# Nanobody design against the Fe-S assembly protein IscX

Target, IscX from Chloroflexota: MSINPPANSLYWEATYAIARCLRETYPEMDVETVGFGQLLELVTALPGFADDPALANEAILNDILREWFEETHNE

Starting nanobody, numbered sequentially along the chain: QVQLQESGGGLVQPGGSLRLSCSASGSVLNIHIMGWYRQALGKQRELVANIGLFGTIKYIDSVKGRFTISRDNAKNMVYLQMNSLKPEDTAVYFCNALADVSIGTLELEEYWGQGTQVTVSS

Predicted structure:
């Protein structure tokens, strides 16, 4: 945990990496219940997230949510 | 429109404590994230802590264990309890809010307070 030793700064464009971090951080989350507002909060709270929260938009959030759903259901 | 008003800054000795408060007023739909940033003389503004409407919390490493952020959603208030203060914590502290200003779509607007000075000096 203490160890995310590589510099893994997450920016909004890294939607696949963000989704992977969300799955790892919230493995029991029911992704189908997550709205964009909640998703905004979850992403910005990730330890490696380094982008500006105000730069989020629905397209980016939708991409993250779709990838997170697919990773959860494509095990 | 959202207006942010900070209070609680001041001068304190190393090891001391301060509690910052920030109120949000005005037309608000949902303020998803409220938090605190700080800017020391000659440096860029940096995140200190954020707290989300749904309870998510983030701190930068240098303040973990010493600072506690909390939020009263009913009053649109955010607080920063700062314990074990160090000279390195000296800065102007700004309240920040990220709000959805649209109905039916996600349209984010960022708001800033005027800042409150925190000085940690012997």
């Amino acid at each position: 945990m203490s160890i995310n030793p590589p510099a893994n700064s997450l920016y909004w464009e890294a939607t696949y990496a963000i989704a992977r971090c969300l799955r790892e951080t919230y493995p029991e989350m029911d992704v189908e219940t997550v709205g964009f507002g909640q998703l905004l909060e979850l992403v910005t709270a990730l330890p490696g997230f380094a982008d500006d929260p105000a730069l989020a938009n629905e397209a980016i959030l939708n991409d993250i949510l779709r990838e997170w759903f697919e990773e959860t259901h494509n095990e | 429109q959202v207006q942010l008003q900070e209070s609680g800054g001041g001068l304190v000795q190393p090891g001391g404590s301060l509690r910052l408060s920030c109120s949000a007023s005005g037309s608000v739909l949902n303020i998803h994230i409220m938090g605190w940033y700080r800017q020391a003389l000659g440096k860029q503004r940096e995140l200190v802590a954020n707290i989300g409407l749904f309870g998510t919390i983030k701190y930068i490493d240098s303040v973990k264990g010493r600072f506690t952020i909390s939020r009263d959603n009913a009053k649109n208030m955010v607080y920063l309890q700062m314990n074990s203060l160090k000279p390195e914590d000296t800065a102007v502290y700004f309240c920040n809010a990220l709000a959805d200003v649209s109905i039916g779509t996600l349209e984010l607007e960022e708001y800033w307070g005027q800042g409150t000075q925190v000085t940690v000096s012997s």

All structures and outcomes are computed rather than measured, with each effect judged by comparing predicted interfaces.

## CDR1, CDR2 and CDR3 around target L40 and D52

The first mutant, H32→Y in CDR1, leaves predicted binding essentially unchanged. The histidine has no steady contact, whereas the tyrosine rests on target G37 and L40. Binder F54 also gains contact with target G37, and binder K58 forms a hydrogen bond to the backbone of target T44. These additions bring no clear benefit, so the starting sequence remains the working design.

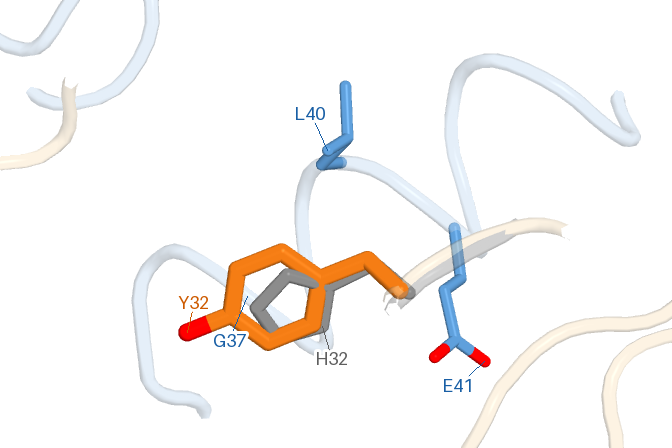
H32→Y beside target G37, L40 and E41, with the old side chain in gray, the new one in orange and target residues in blue. In every panel, a dashed line is a polar contact in that particular model; the text follows the consensus of the predictions, so the two can differ.

With L108→N in CDR3, computed binding goes down. The leucine has no consistent partner, yet with asparagine the nanobody cannot be placed reliably on the target. No specific lost contact explains this, though a small polar amide may be a poor match for the nonpolar surface nearby.

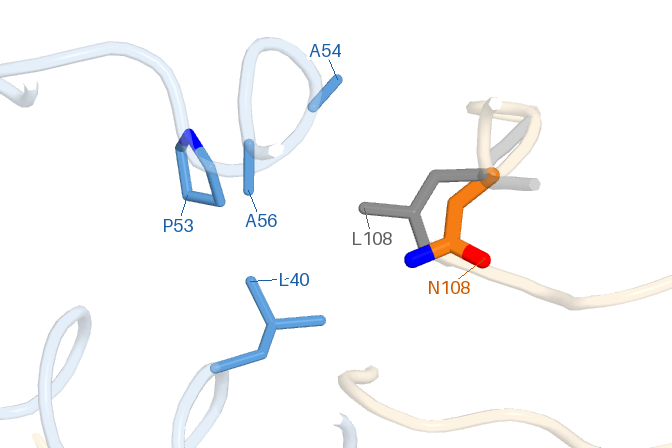
L108→N, overlaid on the earlier design's pose, near target L40, P53, A54 and A56.

L53→F + K58→P + L98→F, spanning CDR2 and CDR3, greatly reduces predicted binding. None of the original residues holds a steady contact, and the mutant's position is uncertain. Proline could disturb the binder's backbone, or the larger rings could crowd the interface, but the effects cannot be separated.

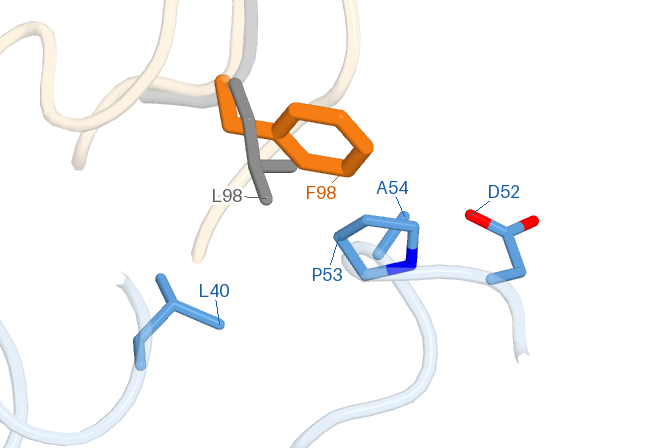
L98→F, overlaid on the earlier design's pose, near target L40, D52, P53 and A54.

Computed binding falls steeply with L108→R. A leucine without a fixed partner gives way to a long, charged side chain, and no dependable binding mode emerges. Together with the asparagine result, this suggests that binder position 108 prefers a largely hydrophobic residue.

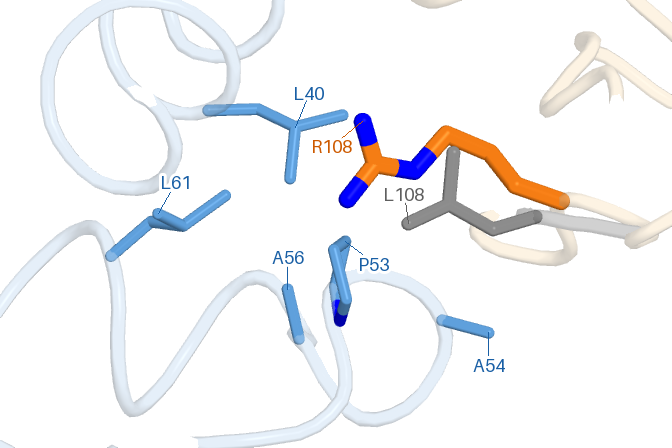
L108→R, superimposed on the earlier design's pose, with target L40, P53, A54, A56 and L61.

E110→R in CDR3 makes no real difference to predicted binding. The glutamate has no stable contact, while the arginine forms a salt bridge with target D52. An exposed ion pair often gains little over the same charges in water, which may be the case here. The working design is still the starting sequence.

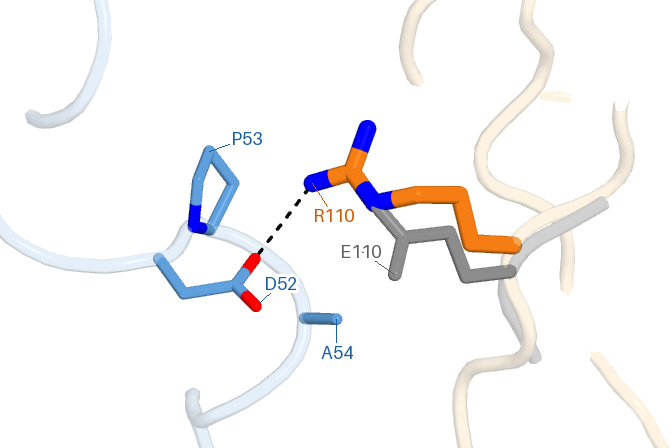
E110→R beside target D52, P53 and A54.

## CDR2 and the target helix at E41

With L53→N + T56→I, computed binding goes up. Neither original residue engages the target steadily. Now the backbone of binder N53 hydrogen-bonds to target E41, and binder I56 lies against target E41 and L42. The nanobody also shifts, and its L106 gains contact with target L61.

Isoleucine plausibly suits this helix because it offers more nonpolar surface than threonine to the leucine and to the carbon stem of the glutamate. Neither mutation is tested alone, however, and both enter the working design.

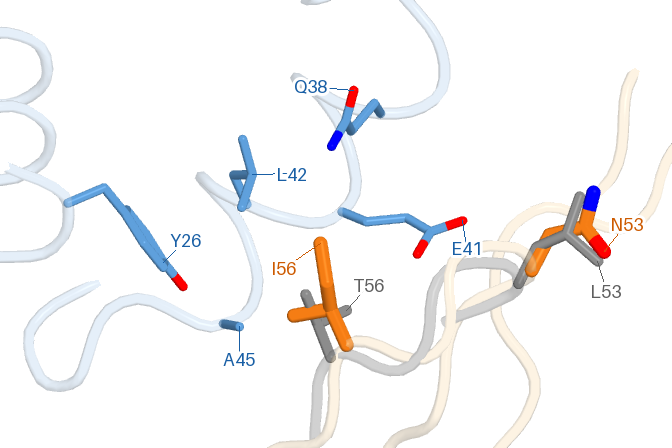
L53→N + T56→I with target Y26, Q38, E41, L42 and A45.

## Binder loops facing target F36 to T44 and D52 to L61

Predicted binding holds level with L106→I in CDR3. The leucine touches target E58 and L61, and its backbone hydrogen-bonds to that glutamate. Isoleucine preserves all of this and also reaches target F36 and N57. The site seems to accept either isomer, and the working design keeps leucine.

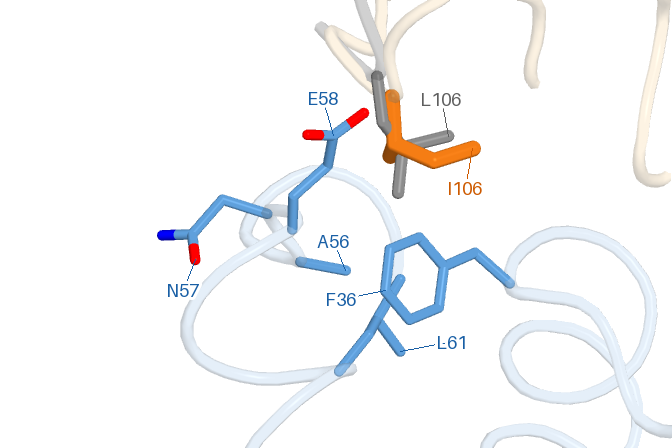
L106→I among target F36, A56, N57, E58 and L61.

G55→A + L106→H + L108→Y sends computed binding sharply down. In the working design, binder G55 grazes target E41, binder L106 sits on target E58 and L61, and binder L108 now meets target L40 and A54. The mutant has no trustworthy placement from which to read new contacts. Histidine may be too polar for its site, or CDR2 may need glycine's flexibility, but no single mutation can be blamed.

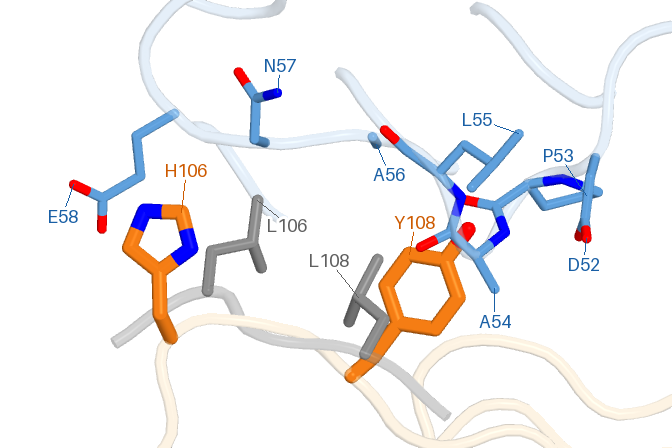
L106→H + L108→Y, overlaid on the earlier design's pose, along target D52 to E58.

E110→S improves predicted binding. In the current pose, the glutamate leans on target A54 and holds its negative charge close to target D52. Serine is small and neutral, and only brushes that alanine, so relief of charge repulsion is the likely benefit. Arginine also removes the negative charge, without a gain, but it is bulkier and its test precedes the shift in pose. S110 joins the working design.

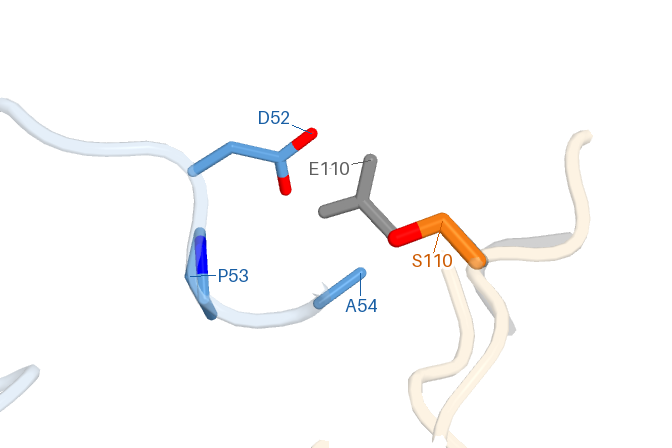
E110→S beside target D52, P53 and A54.

For L98→V + L106→V + L108→T, predicted binding is greatly reduced. Binder position 98 loses target L40 and P53, retaining only A54. Binder V106 touches target F36 and E58, but gives up the contact with target L61 and the backbone hydrogen bond. Binder T108 trades packing against target L40 and A54 for a hydrogen bond to the alanine's backbone. Shortening these side chains together probably removes more hydrophobic packing than the new bond can repay.

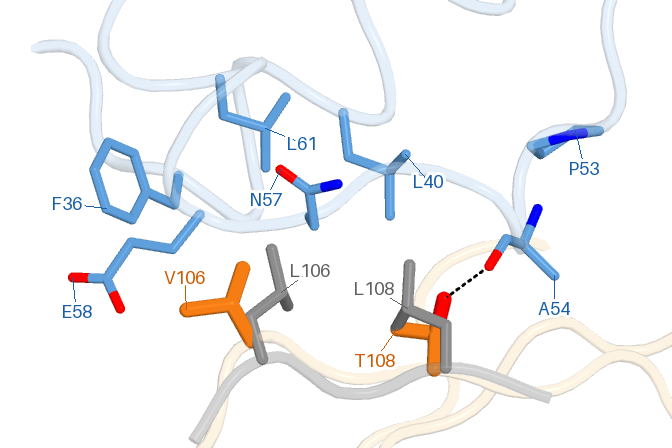
L106→V + L108→T with target F36, L40, P53, A54, N57, E58 and L61.

I33→R + T105→I + L106→V brings a large drop in computed binding. Beforehand, binder I33 in CDR1 rests on target E41 and T44, binder T105 skims target E58, and binder L106 engages target E58 and L61. Afterward, the complex is too uncertain to interpret. Arginine may not fit where isoleucine does, and valine may be too short, although neither idea is tested separately.

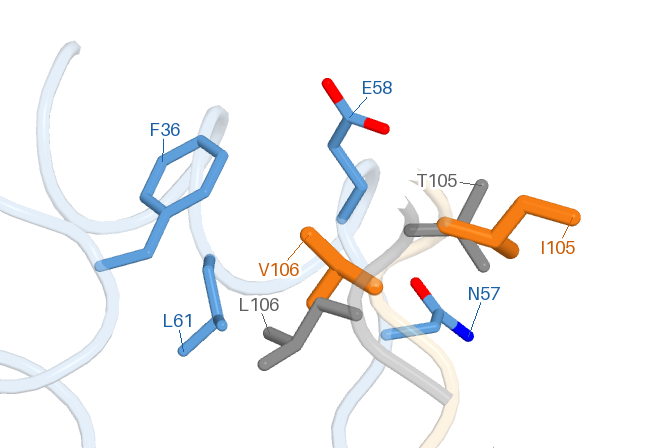
T105→I + L106→V near target F36, N57, E58 and L61.

L106→I, now in the presence of binder S110, leaves predicted binding about where it is. As before, isoleucine retains the leucine's backbone hydrogen bond and its contacts with target E58 and L61, while adding target F36 and N57. A wider footprint again brings no clear advantage, and the mutation is not kept.

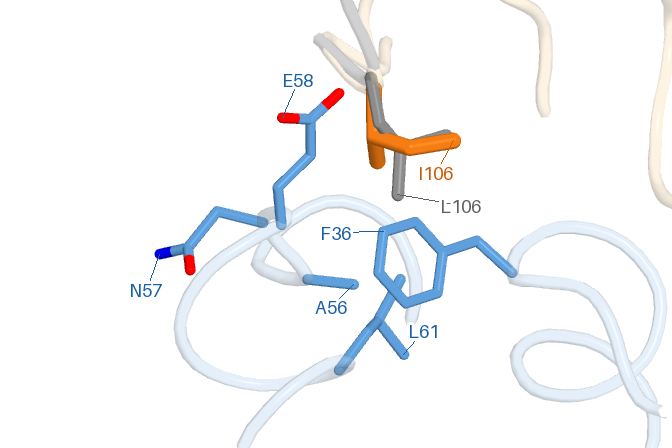
L106→I with target F36, A56, N57, E58 and L61.

With N53→Y in CDR2, predicted binding is effectively unchanged. Both residues hydrogen-bond to target E41 through their own backbone, which probably explains why such different side chains are tolerated. This hints that the earlier CDR2 gain does not depend on asparagine's amide. N53 stays in the working design.

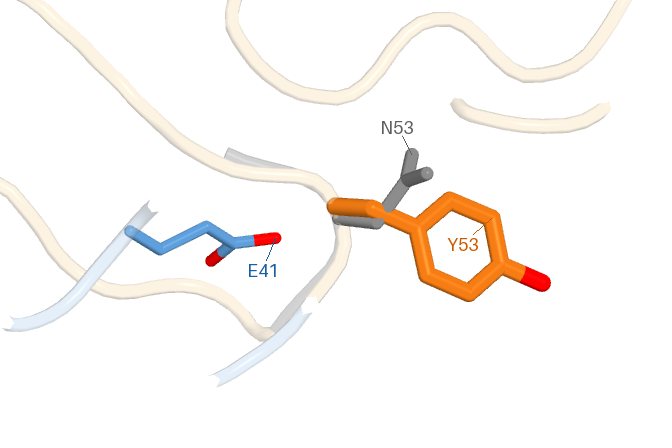
N53→Y beside target E41.

## CDR3 and CDR1 around target L40, A54 and L61

Computed binding rises with G104→D + L106→I + L108→Y. Binder position 104 has no steady contact before or after. Binder I106 lies against target F36 and E58, where leucine meets E58 and L61, and makes a backbone-to-backbone hydrogen bond with target E58. Binder Y108 keeps the leucine's contact with target L40 and exchanges target A54 for A56 and L61.

The aromatic ring may bridge the two target leucines better than a shorter side chain can, though the gain belongs to the combination. Its fit here also suggests that tyrosine alone does not account for the loss seen alongside G55→A + L106→H. The working design takes on D104, I106 and Y108.

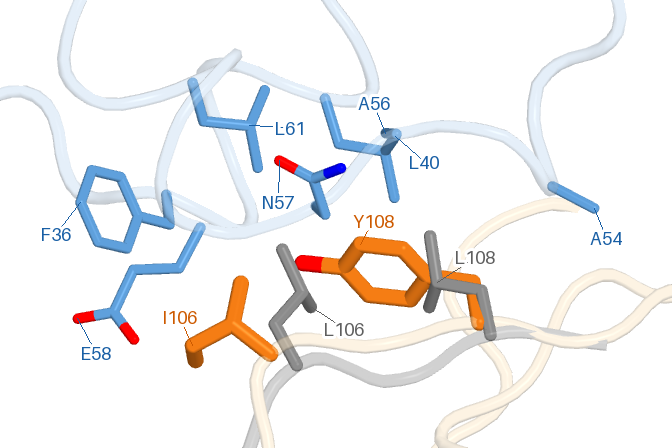
L106→I + L108→Y with target F36, L40, A54, A56, N57, E58 and L61.

V101→T + Y108→L reduces predicted binding. Neither valine nor threonine at binder position 101 has a lasting contact. The restored leucine returns to target L40 and A54, letting go of target A56 and L61. Binder I106 picks up target N57 and L61 but loses its backbone-to-backbone bond with target E58. This supports a role for tyrosine in both packing and loop placement, although an indirect effect of V101→T remains possible.

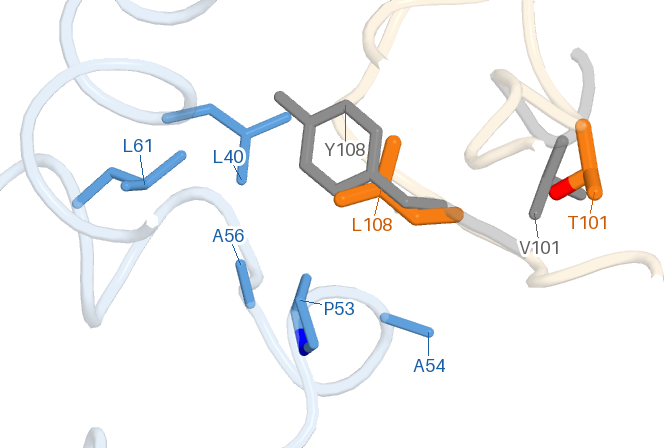
V101→T + Y108→L near target L40, P53, A54, A56 and L61.

With H32→F + L98→V + S110→K, computed binding goes far down. In the working design, binder H32 touches target L40, binder L98 covers target L40, P53 and A54, and binder S110 lies just within reach of target D52 and A54. The mutant settles into no reliable pose, so contacts cannot identify the cause. L98→V appears in another large loss, which makes it a suspect, but it is never tested alone.

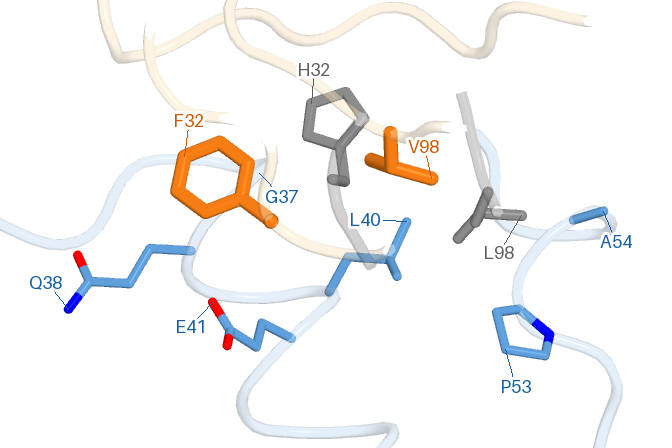
H32→F + L98→V with target G37, Q38, L40, E41, P53 and A54.

## The interface as a whole

The best design carries L53→N + T56→I + G104→D + L106→I + L108→Y + E110→S. Its predicted binding is greatly improved over the start, and its interface is modelled with confidence.

Final sequence: QVQLQESGGGLVQPGGSLRLSCSASGSVLNIHIMGWYRQALGKQRELVANIGNFGIIKYIDSVKGRFTISRDNAKNMVYLQMNSLKPEDTAVYFCNALADVSIDTIEYESYWGQGTQVTVSS

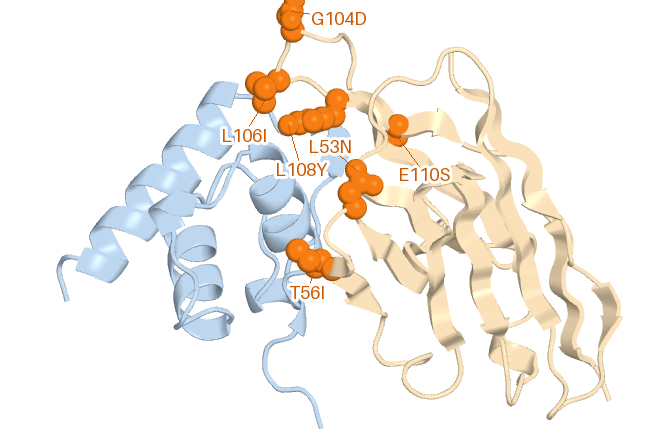
The final complex, with the target in pale blue, the binder in pale orange and side chains that differ from the start as orange spheres.

The predictions favor substantial hydrophobic side chains in CDR3: binder L98 on target L40, P53 and A54, leucine or isoleucine at binder position 106 beside target E58, and binder Y108 across target L40, A56 and L61. At binder position 110, near target D52, they favor small, neutral serine over glutamate.

Along the target helix bearing E41, the favored design combines packing with backbone hydrogen bonds. Binder H32, I33, F54 and I56 together cover target Q38, L40, E41, L42 and T44. The backbones of binder residues 53 and 54 bond to target E41, with asparagine or tyrosine serving equally at 53. Binder K58 rests on target A45 and bonds to the backbone of target L46 and F49.

The predictions argue against asparagine or arginine at binder position 108, and against shortening positions 98, 106 and 108 together. Binder R33, P58 and H106 deserve caution, though each is seen only in combination. An added contact or salt bridge does not by itself ensure better predicted binding.